# Side-chain replacements in a nanobody modelled against a DUF6527 family protein

Target, a DUF6527 family protein from an unclassified Paenibacillus: MILHPIEWSAGEKAWRFFCPGCKQFHPIVEGQWQFNGDMERPTFSPSLLVGAGTNEVCHSFIVDGKIQYLSDCFHELAGSTVDMPHSERKGMK

Starting nanobody, numbered sequentially along the chain: QVQLVESGGGLVQAGDSLRLACAASGITDSIFAMGWFRQAPGKEREYIARIRRKKDDTYYADSVKGRYTISRDNAKNTAYLQMNSLKPEDTANYYCAAKARDPGGDGSSSSSYWGQGTQVTVSS

Predicted complex (target, then binder):
């Protein structure tokens, strides 16, 4: 699965996806992001910012099933675009 | 393991320049990114610059773009931050940080390292 459903605050839908740059899952909460509803080619807006103010910073756009990493990412995929991976809940395939 | 030591901080006047250095030691060939952060009293830490292995693979925050230049000397395992046209609002503790691949794995994990900080004080 590309998007994995997760429990969040009562009444909020949330998802988790595997980030190849960080080698970990990132959450997205629908109430805070707009989702196109496409489980195979997700689009979320606006951008996703994780780890601000640290060397774990990961900043991206999720568009049409791709992760577009911005140049401020601290990880090795900064500035590149990759397909969102299919993954199992326990980690990478 | 990687250890980071910052140097080059001090007290300067507005308009002056300073050059900070971040010397890395230990298993340094695993470092794929080095960067600079700063924290002024009562403020959140600010991510200001990062360089990966190539000298033109840089990022700068808008607050310092055009005044600060990050560089690295791979032979010395050292990153530098050239700070020009310093202003009193640049007063902060400046921290070096790095990301390095973990040894003995398949390359899928990395660790974060931080220096102790070096104080820069800019008087008017």
């Amino acid at each position: 699965m590309i998007l994995h459903p997760i429990e969040w605050s009562a009444g909020e839908k949330a998802w988790r996806f595997f980030c190849p740059g960080c080698k970990q899952f990132h959450p997205i909460v629908e109430g805070q992001w707009q989702f196109n509803g496409d489980m195979e080619r997700p689009t979320f807006s606006p951008s996703l910012l994780v780890g601000a103010g640290t060397n774990e910073v990961c900043h991206s756009f999720i568009v049409d099933g791709k992760i577009q990493y911005l140049s401020d990412c601290f990880h090795e995929l900064a500035g590149s675009t990759v397909d969102m991976p299919h993954s199992e809940r326990k980690g990478m395939k | 393991q990687v250890q980071l030591v910052e140097s080059g901080g001090g007290l300067v006047q507005a308009g002056d320049s300073l050059r900070l250095a971040c010397a890395a030691s230990g298993i340094t060939d695993s470092i794929f990114a080095m960067g600079w952060f700063r924290q002024a009293p009562g403020k959140e830490r600010e991510y200001i610059a990062r360089i990966r292995r190539k000298k033109d693979d840089t990022y700068y925050a808008d607050s310092v773009k055009g005044r600060y230049t990050i560089s690295r000397d791979n032979a010395k395992n050292t990153a530098y931050l050239q700070m020009n046209s310093l202003k009193p609002e640049d007063t902060a503790n400046y921290y070096c940080a790095a990301k390095a691949r973990d040894p003995g794995g398949d390359g899928s994990s990395s660790s974060s390292y931080w220096g102790q900080g070096t104080q820069v004080t800019v008087s008017s």

All structures and effects on binding are computed predictions, not measurements.

## Contacts around target Phe74

The first design carries Lys99→Arg/Ser108→Arg in the binder's CDR3. Lys99 lies against target Asn55, Glu56 and Phe74, forming a salt bridge with Glu56, while Ser108 grazes target Lys23. Adding this pair should make binding much weaker, so the starting sequence remains the current lead. No reliable pose emerges. Arg108 might be repelled by Lys23, but its effect cannot be separated from that of Arg99.

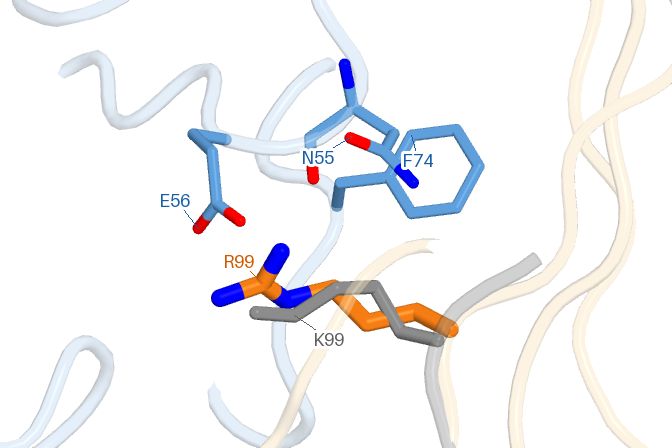
Lys99→Arg overlaid on the earlier pose near target Asn55, Glu56 and Phe74, with the old side chain gray, the new one orange and target residues blue. Each close-up shows one of several predicted models, with close polar atoms joined by dashes; only those that persist from model to model count as bonds in the text.

In Met34→Trp/Gly35→Phe/Ser108→Lys, the original CDR1 residues 34 and 35 only skim target Phe74, and Ser108 skims Lys23. Relative to the current lead, the combination seems to strongly disfavor complex formation. The binder's placement is uncertain. Adjacent large rings could crowd the space for Phe74 or disturb the nanobody's own fold.

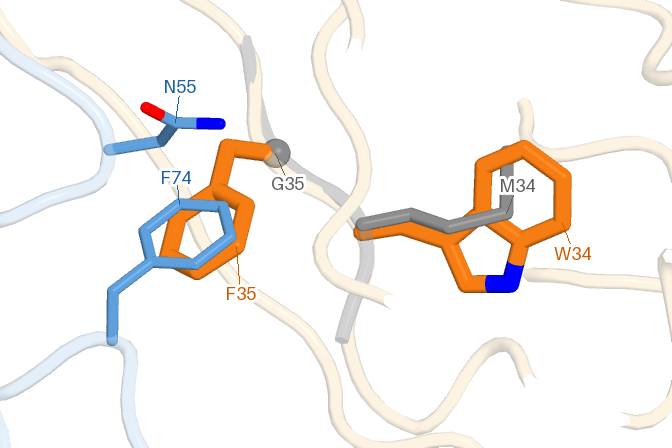
Gly35→Phe/Met34→Trp on the earlier pose, with target Asn55 and Phe74.

## CDR2 and CDR3 along the target loops

Arg50→Met/Tyr59→Val alters CDR2, where Arg50 hydrogen-bonds to the backbone of target Ser71 and Cys73 and rests on Phe74, and Tyr59 covers Ser71 and Asp72. Versus the current lead, this variant is probably the weaker binder. Its pose is unreliable. Methionine cannot donate arginine's hydrogen bonds and valine lacks tyrosine's broad face, either of which may matter.

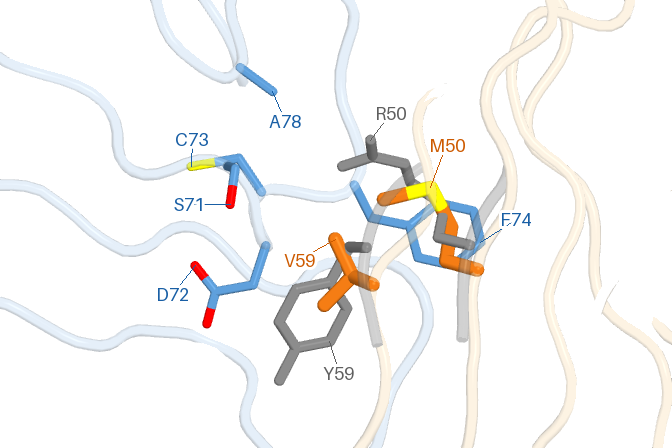
Arg50→Met/Tyr59→Val beside target Ser71, Asp72, Cys73 and Phe74.

Phe32→Leu/Tyr59→Gln/Tyr113→Ala replaces an aromatic residue in each CDR. Phe32 contacts target His75 and Glu76, Tyr59 contacts Ser71 and Asp72, and Tyr113 brushes Asn55. The replacements leave the nanobody a much weaker binder in the model. No dependable complex is found, perhaps because the smaller side chains offer the target loops less surface to rest on.

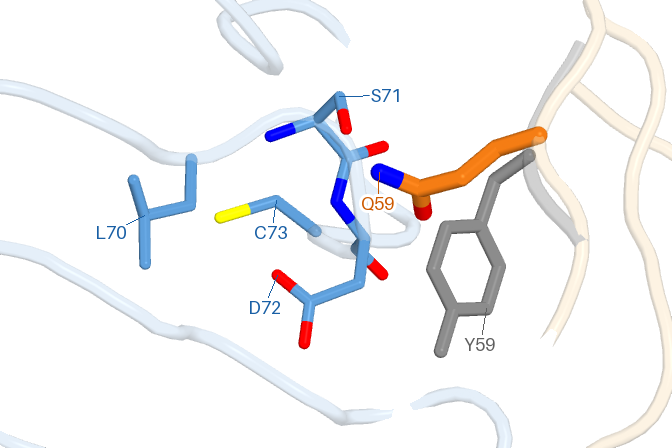
Tyr59→Gln on the earlier pose, near target Ser71 and Asp72.

Lys99→Ala/Ser108→Arg revisits the binder lysine paired with target Glu56 and the serine near Lys23. Introducing these should weaken binding greatly. The interface is again undefined. Alanine would give up both the salt bridge and the reach to Phe74, but Arg108 is shared with the first design and could account for both results.

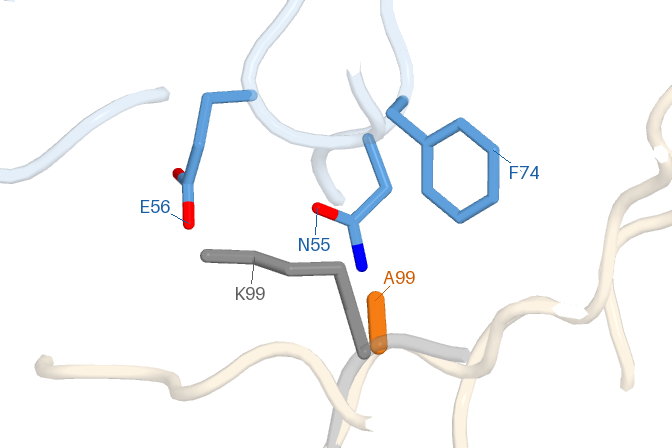
Lys99→Ala on the earlier pose, with target Asn55, Glu56 and Phe74.

The next design is Met34→Glu/Ala97→Leu/Arg101→Gln/Ser112→Gly. Met34 grazes target Phe74, and in CDR3 Ala97 touches Asn55, Arg101 forms a salt bridge with Glu76, and Ser112 hydrogen-bonds to Asn55 and Glu56. Against the current lead, the set appears to strongly disfavor association. It yields no trustworthy pose. Losing polar partners for the target glutamates is one possible cause, and a charge at the usually buried position 34 is another.

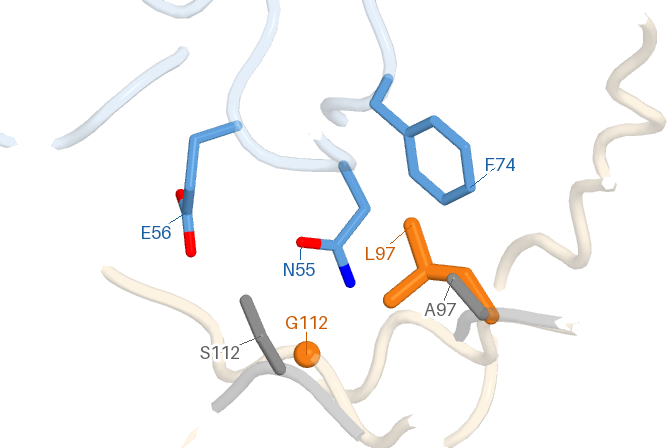
Ser112→Gly/Ala97→Leu on the earlier pose, by target Asn55, Glu56 and Phe74.

## The target segment from Ser71 to Ala78

Ala33→Leu/Arg52→Phe/Lys99→Arg/Gly107→Arg spans all three CDRs. Ala33 touches target Phe74, Arg52 hydrogen-bonds to the backbone of Glu76 and Ala78, Lys99 pairs with Glu56, and Gly107 has no lasting contact. This variant is probably a stronger binder than the current lead, and it takes over that role.

Leu33 reaches target His75 as well as Phe74, and Phe52 lies against Glu76 and Ala78. Arg99 lacks the Glu56 salt bridge but hydrogen-bonds to the Phe74 backbone while packing against that residue. Arg107 stays unengaged. Elsewhere, binder Ala97 shifts from Asn55 to Phe74 and Ser112 engages the Asn55 backbone, while Tyr47 and Arg50 lose their backbone bonds to Asp72 and Cys73, respectively. Closer enclosure of Phe74 may outweigh the lost polar contacts, though no replacement is isolated. Arg99 also occurs in the first design, so that result may reflect Arg108 or the different neighbors.

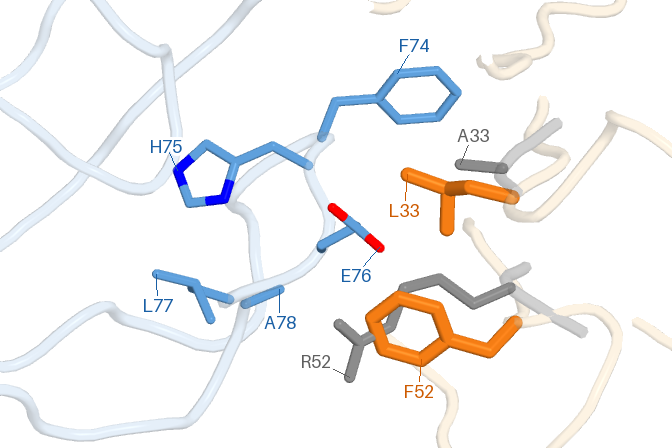
Arg52→Phe/Ala33→Leu along target Phe74, His75, Glu76 and Ala78.

In Leu33→Glu/Arg50→His/Ser112→Arg, the outgoing Leu33 covers target Phe74 and His75, Arg50 bonds to the Ser71 backbone and touches Phe74, and Ser112 bonds to Asn55 and Glu56. These changes leave a far weaker predicted binder. No pose is well supported. Glutamate suits an aromatic neighbor poorly, histidine may fall short of Ser71, and arginine may not fit the serine's space despite complementing Glu56 in charge.

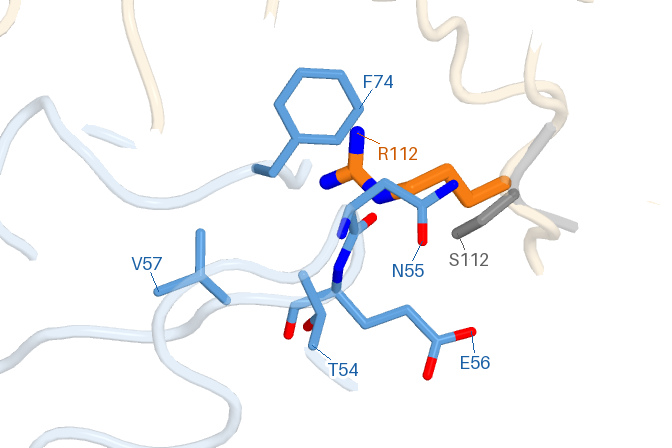
Ser112→Arg on the earlier pose, near target Asn55 and Glu56.

Leu33→Phe/Arg101→Asn changes the binder leucine on target Phe74 and His75 and the arginine paired with Glu76. Adding both should make binding much weaker. The model cannot settle on an interface. Asparagine is too short and uncharged to preserve the salt bridge, and a rigid ring may be too bulky at position 33.

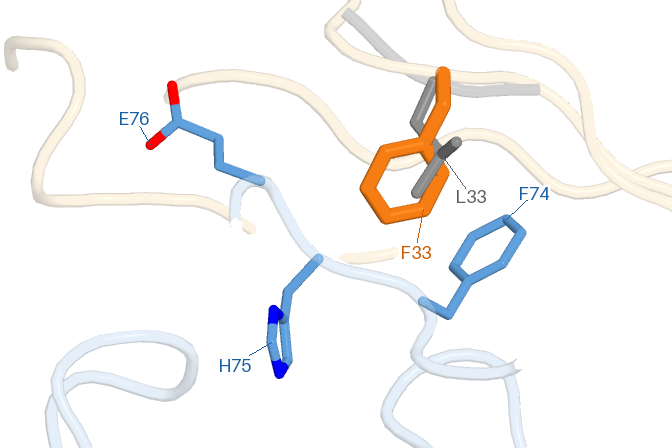
Leu33→Phe on the earlier pose, with target Phe74, His75 and Glu76.

Tyr59→Arg/Ala97→Phe affects the binder's contacts with target Ser71 and Asp72, made by Tyr59, and with Phe74, made by Ala97. Relative to the current lead, the pair seems to strongly disfavor the complex. The docking is uncertain. Any attraction between Arg59 and Asp72 is apparently insufficient, and Phe97 may occupy room that the target's own ring needs.

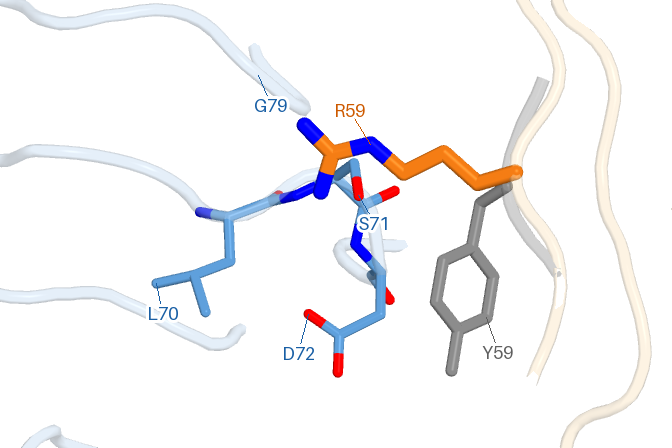
Tyr59→Arg on the earlier pose, beside target Ser71 and Asp72.

## CDR3 and the interface rim

Arg53→Met/Ser110→Arg replaces a CDR2 and a CDR3 residue, neither in persistent contact with the target. Versus the current lead, this variant is likely the stronger binder, and later designs build on it. Met53 remains unengaged. Arg110 forms a salt bridge with target Glu76, although it also lies against the like-charged Lys23, and binder Ser112 lets go of Asn55. The new ion pair is a plausible contributor, but an indirect effect of Met53 cannot be excluded.

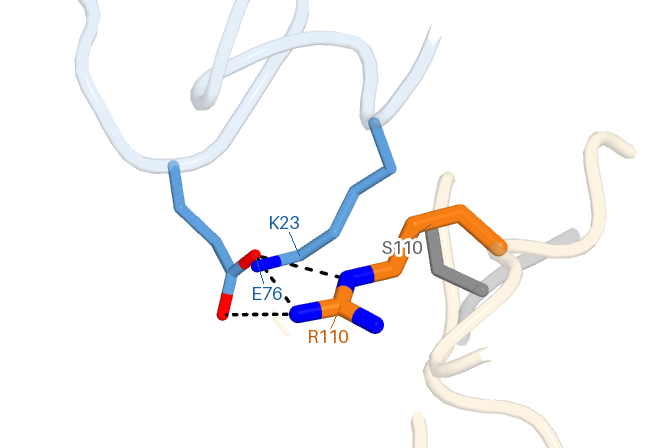
Ser110→Arg with target Lys23 and Glu76.

Ala98→Gln/Arg99→Leu/Arg110→His lies wholly in CDR3. Ala98 brushes target Asn55 and Phe74, Arg99 holds Phe74 through packing and a backbone bond, and Arg110 contacts Glu76 and Lys23. The set leaves the nanobody a much weaker binder by prediction. No credible pose results. Leucine cannot make the side-chain hydrogen bond, and mostly neutral histidine is a poorer partner for glutamate.

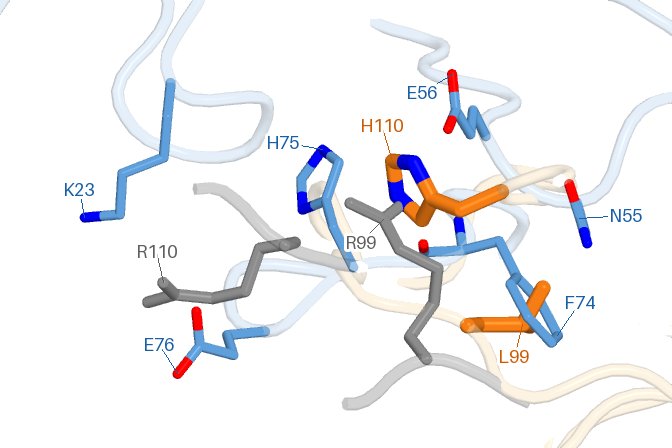
Arg110→His/Arg99→Leu on the earlier pose, near target Lys23, Phe74 and Glu76.

In Phe32→Lys/Ala98→Val/Ser108→Trp, the original Phe32 rests on target His75 and Glu76, Ala98 skims Asn55 and Phe74, and Ser108 skims Lys23. These replacements should weaken binding greatly. In the modelled complex, Lys32 touches Glu76 without a salt bridge and misses His75, while Val98 and Trp108 remain marginal contacts despite their size. Binder Arg110 loses its pairing with Glu76, and Ser112 no longer packs against Glu56. The design thus appears to surrender contacts without gaining any.

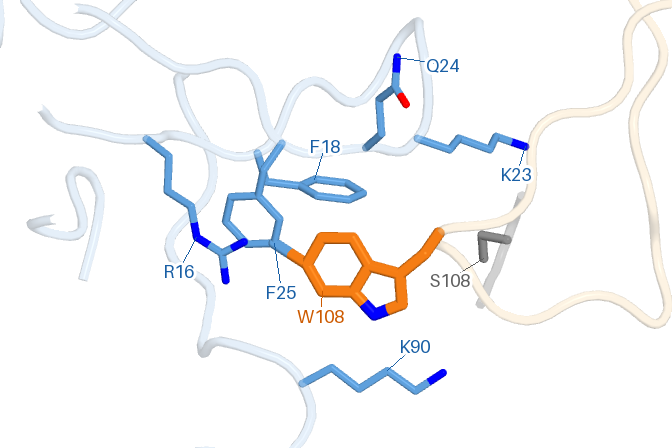
Ser108→Trp near target Lys23, Gln24 and Phe25, with the old binder overlaid on the new pose.

Leu33→Tyr/Ala98→His/Arg99→Gly/Ser112→His changes Leu33 and Arg99, which both contact target Phe74, Ala98, which grazes it, and Ser112, which hydrogen-bonds to Glu56. Compared with the current lead, the combination seems strongly unfavorable for complex formation. The binder has no well-defined position. Glycine removes the arginine side chain entirely, and the added rings may crowd sites that hold smaller residues.

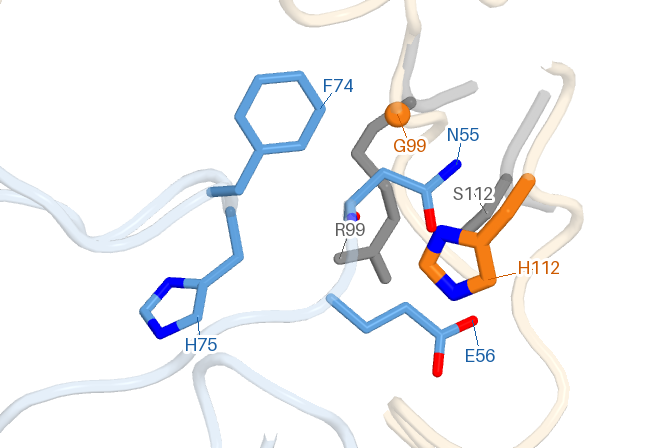
Ser112→His/Arg99→Gly on the earlier pose, with target Asn55, Glu56 and Phe74.

## The CDR loops and their target-facing surface

Leu33→Phe/Ala97→Val/Arg99→Lys/Arg107→Tyr replaces the binder's Leu33, Ala97 and Arg99, all against target Phe74, and the noncontacting Arg107. This variant is probably a far weaker binder than the current lead. Its pose is doubtful. Lysine at 99 is compatible with the starting complex, so suspicion falls more on added bulk at 33 and 97, though lysine may suit the revised surroundings less well.

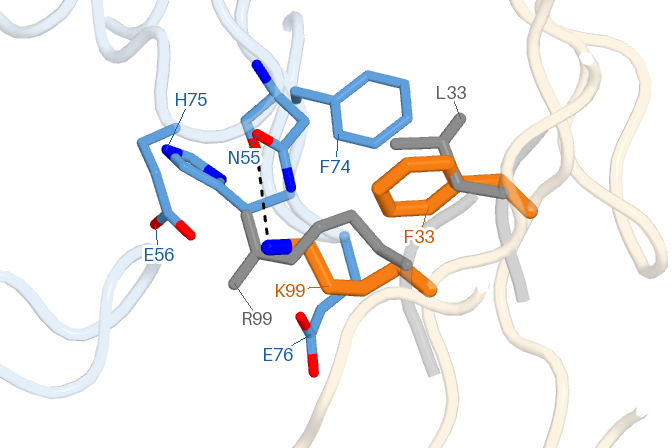
Arg99→Lys/Leu33→Phe near target Glu56, Phe74 and His75.

In Leu33→Thr/Arg50→Tyr/Tyr59→Glu, Leu33 starts against target Phe74 and His75, Arg50 against Phe74 and the Ser71 backbone, and Tyr59 against Ser71 and Asp72. The changes leave a much weaker computed binder. No convincing interface forms. Glu59 would bring negative charge close to Asp72, and Tyr50 may be unable to reproduce the arginine's bonding geometry.

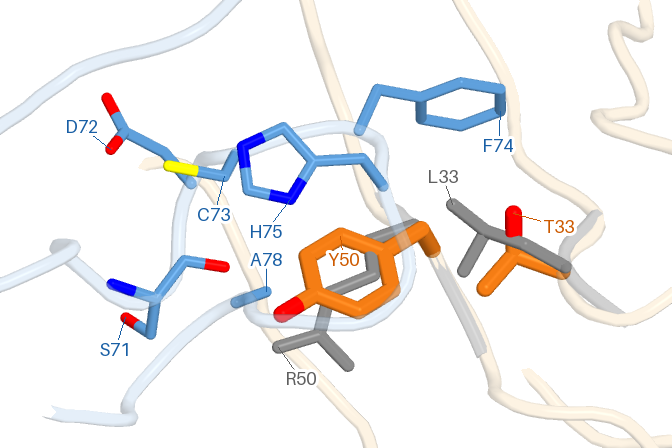
Arg50→Tyr/Leu33→Thr on the earlier pose, by target Ser71, Phe74 and His75.

Leu33→Ser/Tyr59→Leu/Arg99→Tyr alters the leucine and arginine on target Phe74 and the tyrosine on Ser71 and Asp72. Making these replacements should reduce affinity sharply. The complex is not reliably modelled. Small size alone is an unlikely objection to Ser33, since the starting design has alanine there, but its polarity or the loss of Tyr59 and Arg99 could matter.

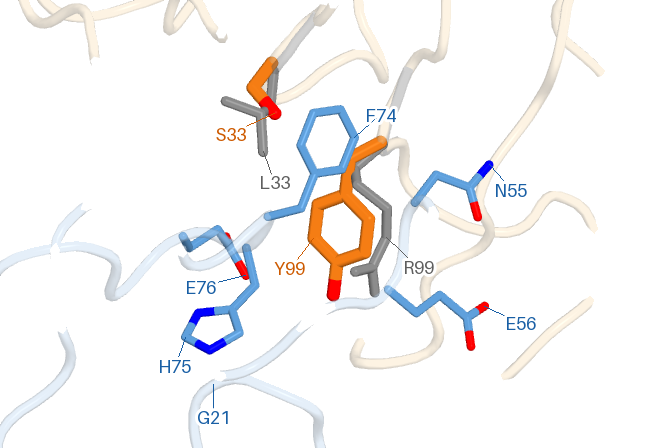
Arg99→Tyr/Leu33→Ser on the earlier pose, with target Glu56, Phe74 and His75.

Next comes Phe52→Met/Tyr59→Thr/Arg99→Phe/Ser108→Thr. Phe52 lies on target Glu76, Tyr59 on Ser71 and Asp72, and Arg99 on Phe74, with Ser108 just reaching Lys23. Relative to the current lead, the set appears to strongly disfavor binding. No secure pose is obtained. Phe99 might stack with Phe74 but cannot donate a side-chain hydrogen bond to its backbone, and Thr59 offers much less surface than tyrosine.

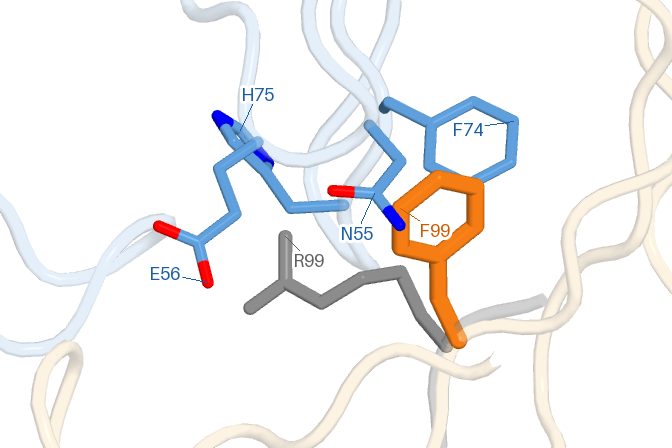
Arg99→Phe on the earlier pose, near target Asn55, Glu56 and Phe74.

Asp29→Ser/Lys54→Asp/Asp102→Asn changes a charged residue in each CDR, none steadily touching the target. Versus the current lead, this variant is probably the stronger binder, and the replacements are kept. The new residues make no lasting target contact either. Binder Phe52 regains target Ala78, while Arg110 loses both its Glu76 salt bridge and its like-charge approach to Lys23. These contacts do not clearly explain the gain, which may reflect loop conformation or charge distribution.

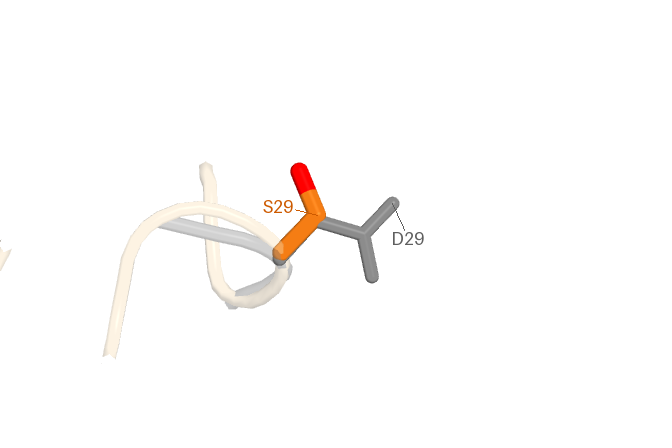
Asp29→Ser, with no target residue near enough to be drawn.

## The resulting interface

This last design is the best overall, with a confidently modelled interface and far better predicted binding than the start. It carries Asp29→Ser/Ala33→Leu/Arg52→Phe/Arg53→Met/Lys54→Asp/Lys99→Arg/Asp102→Asn/Gly107→Arg/Ser110→Arg.

Final sequence: QVQLVESGGGLVQAGDSLRLACAASGITSSIFLMGWFRQAPGKEREYIARIFMDKDDTYYADSVKGRYTISRDNAKNTAYLQMNSLKPEDTANYYCAARARNPGGDRSSRSSYWGQGTQVTVSS

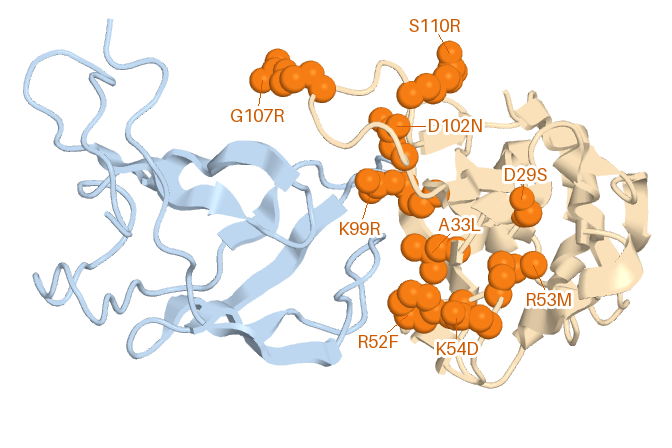
The final complex, with the target pale blue, the binder pale orange and side chains that differ from the start shown as orange spheres.

The predictions favor a binder that encloses target Phe74 with aliphatic Leu33, small Ala97, aromatic framework residues Phe37 and Tyr47, and the long side chains of Arg50 and Arg99. These arginines also donate hydrogen bonds to the target backbone at Ser71 and Phe74, respectively. Flat rings suit the flanks, with binder Tyr59 on Ser71 and Asp72, Phe32 on His75 and Glu76, and Phe52 on Glu76 and Ala78.

The target's glutamates are met by positively charged Arg101 at Glu76 and the small hydroxyl-bearing Ser112 at Glu56. Salt bridges from binder positions 99 and 110 appear dispensable. The target's Gly53 to Asn55 stretch is held by binder Phe37, Arg45, Trp114 and the Tyr113 backbone, of which the Phe37, Arg45 and Trp114 side chains are never varied.

The predictions disfavor designs with aromatic or polar residues at binder position 33, added bulk at 34, 35, 97, 98 or 112, uncharged residues at 99 or 101, or replacement of Phe32, Arg50, Tyr59 or Ser108. Because every design changes several residues at once, these preferences are inferences from combinations.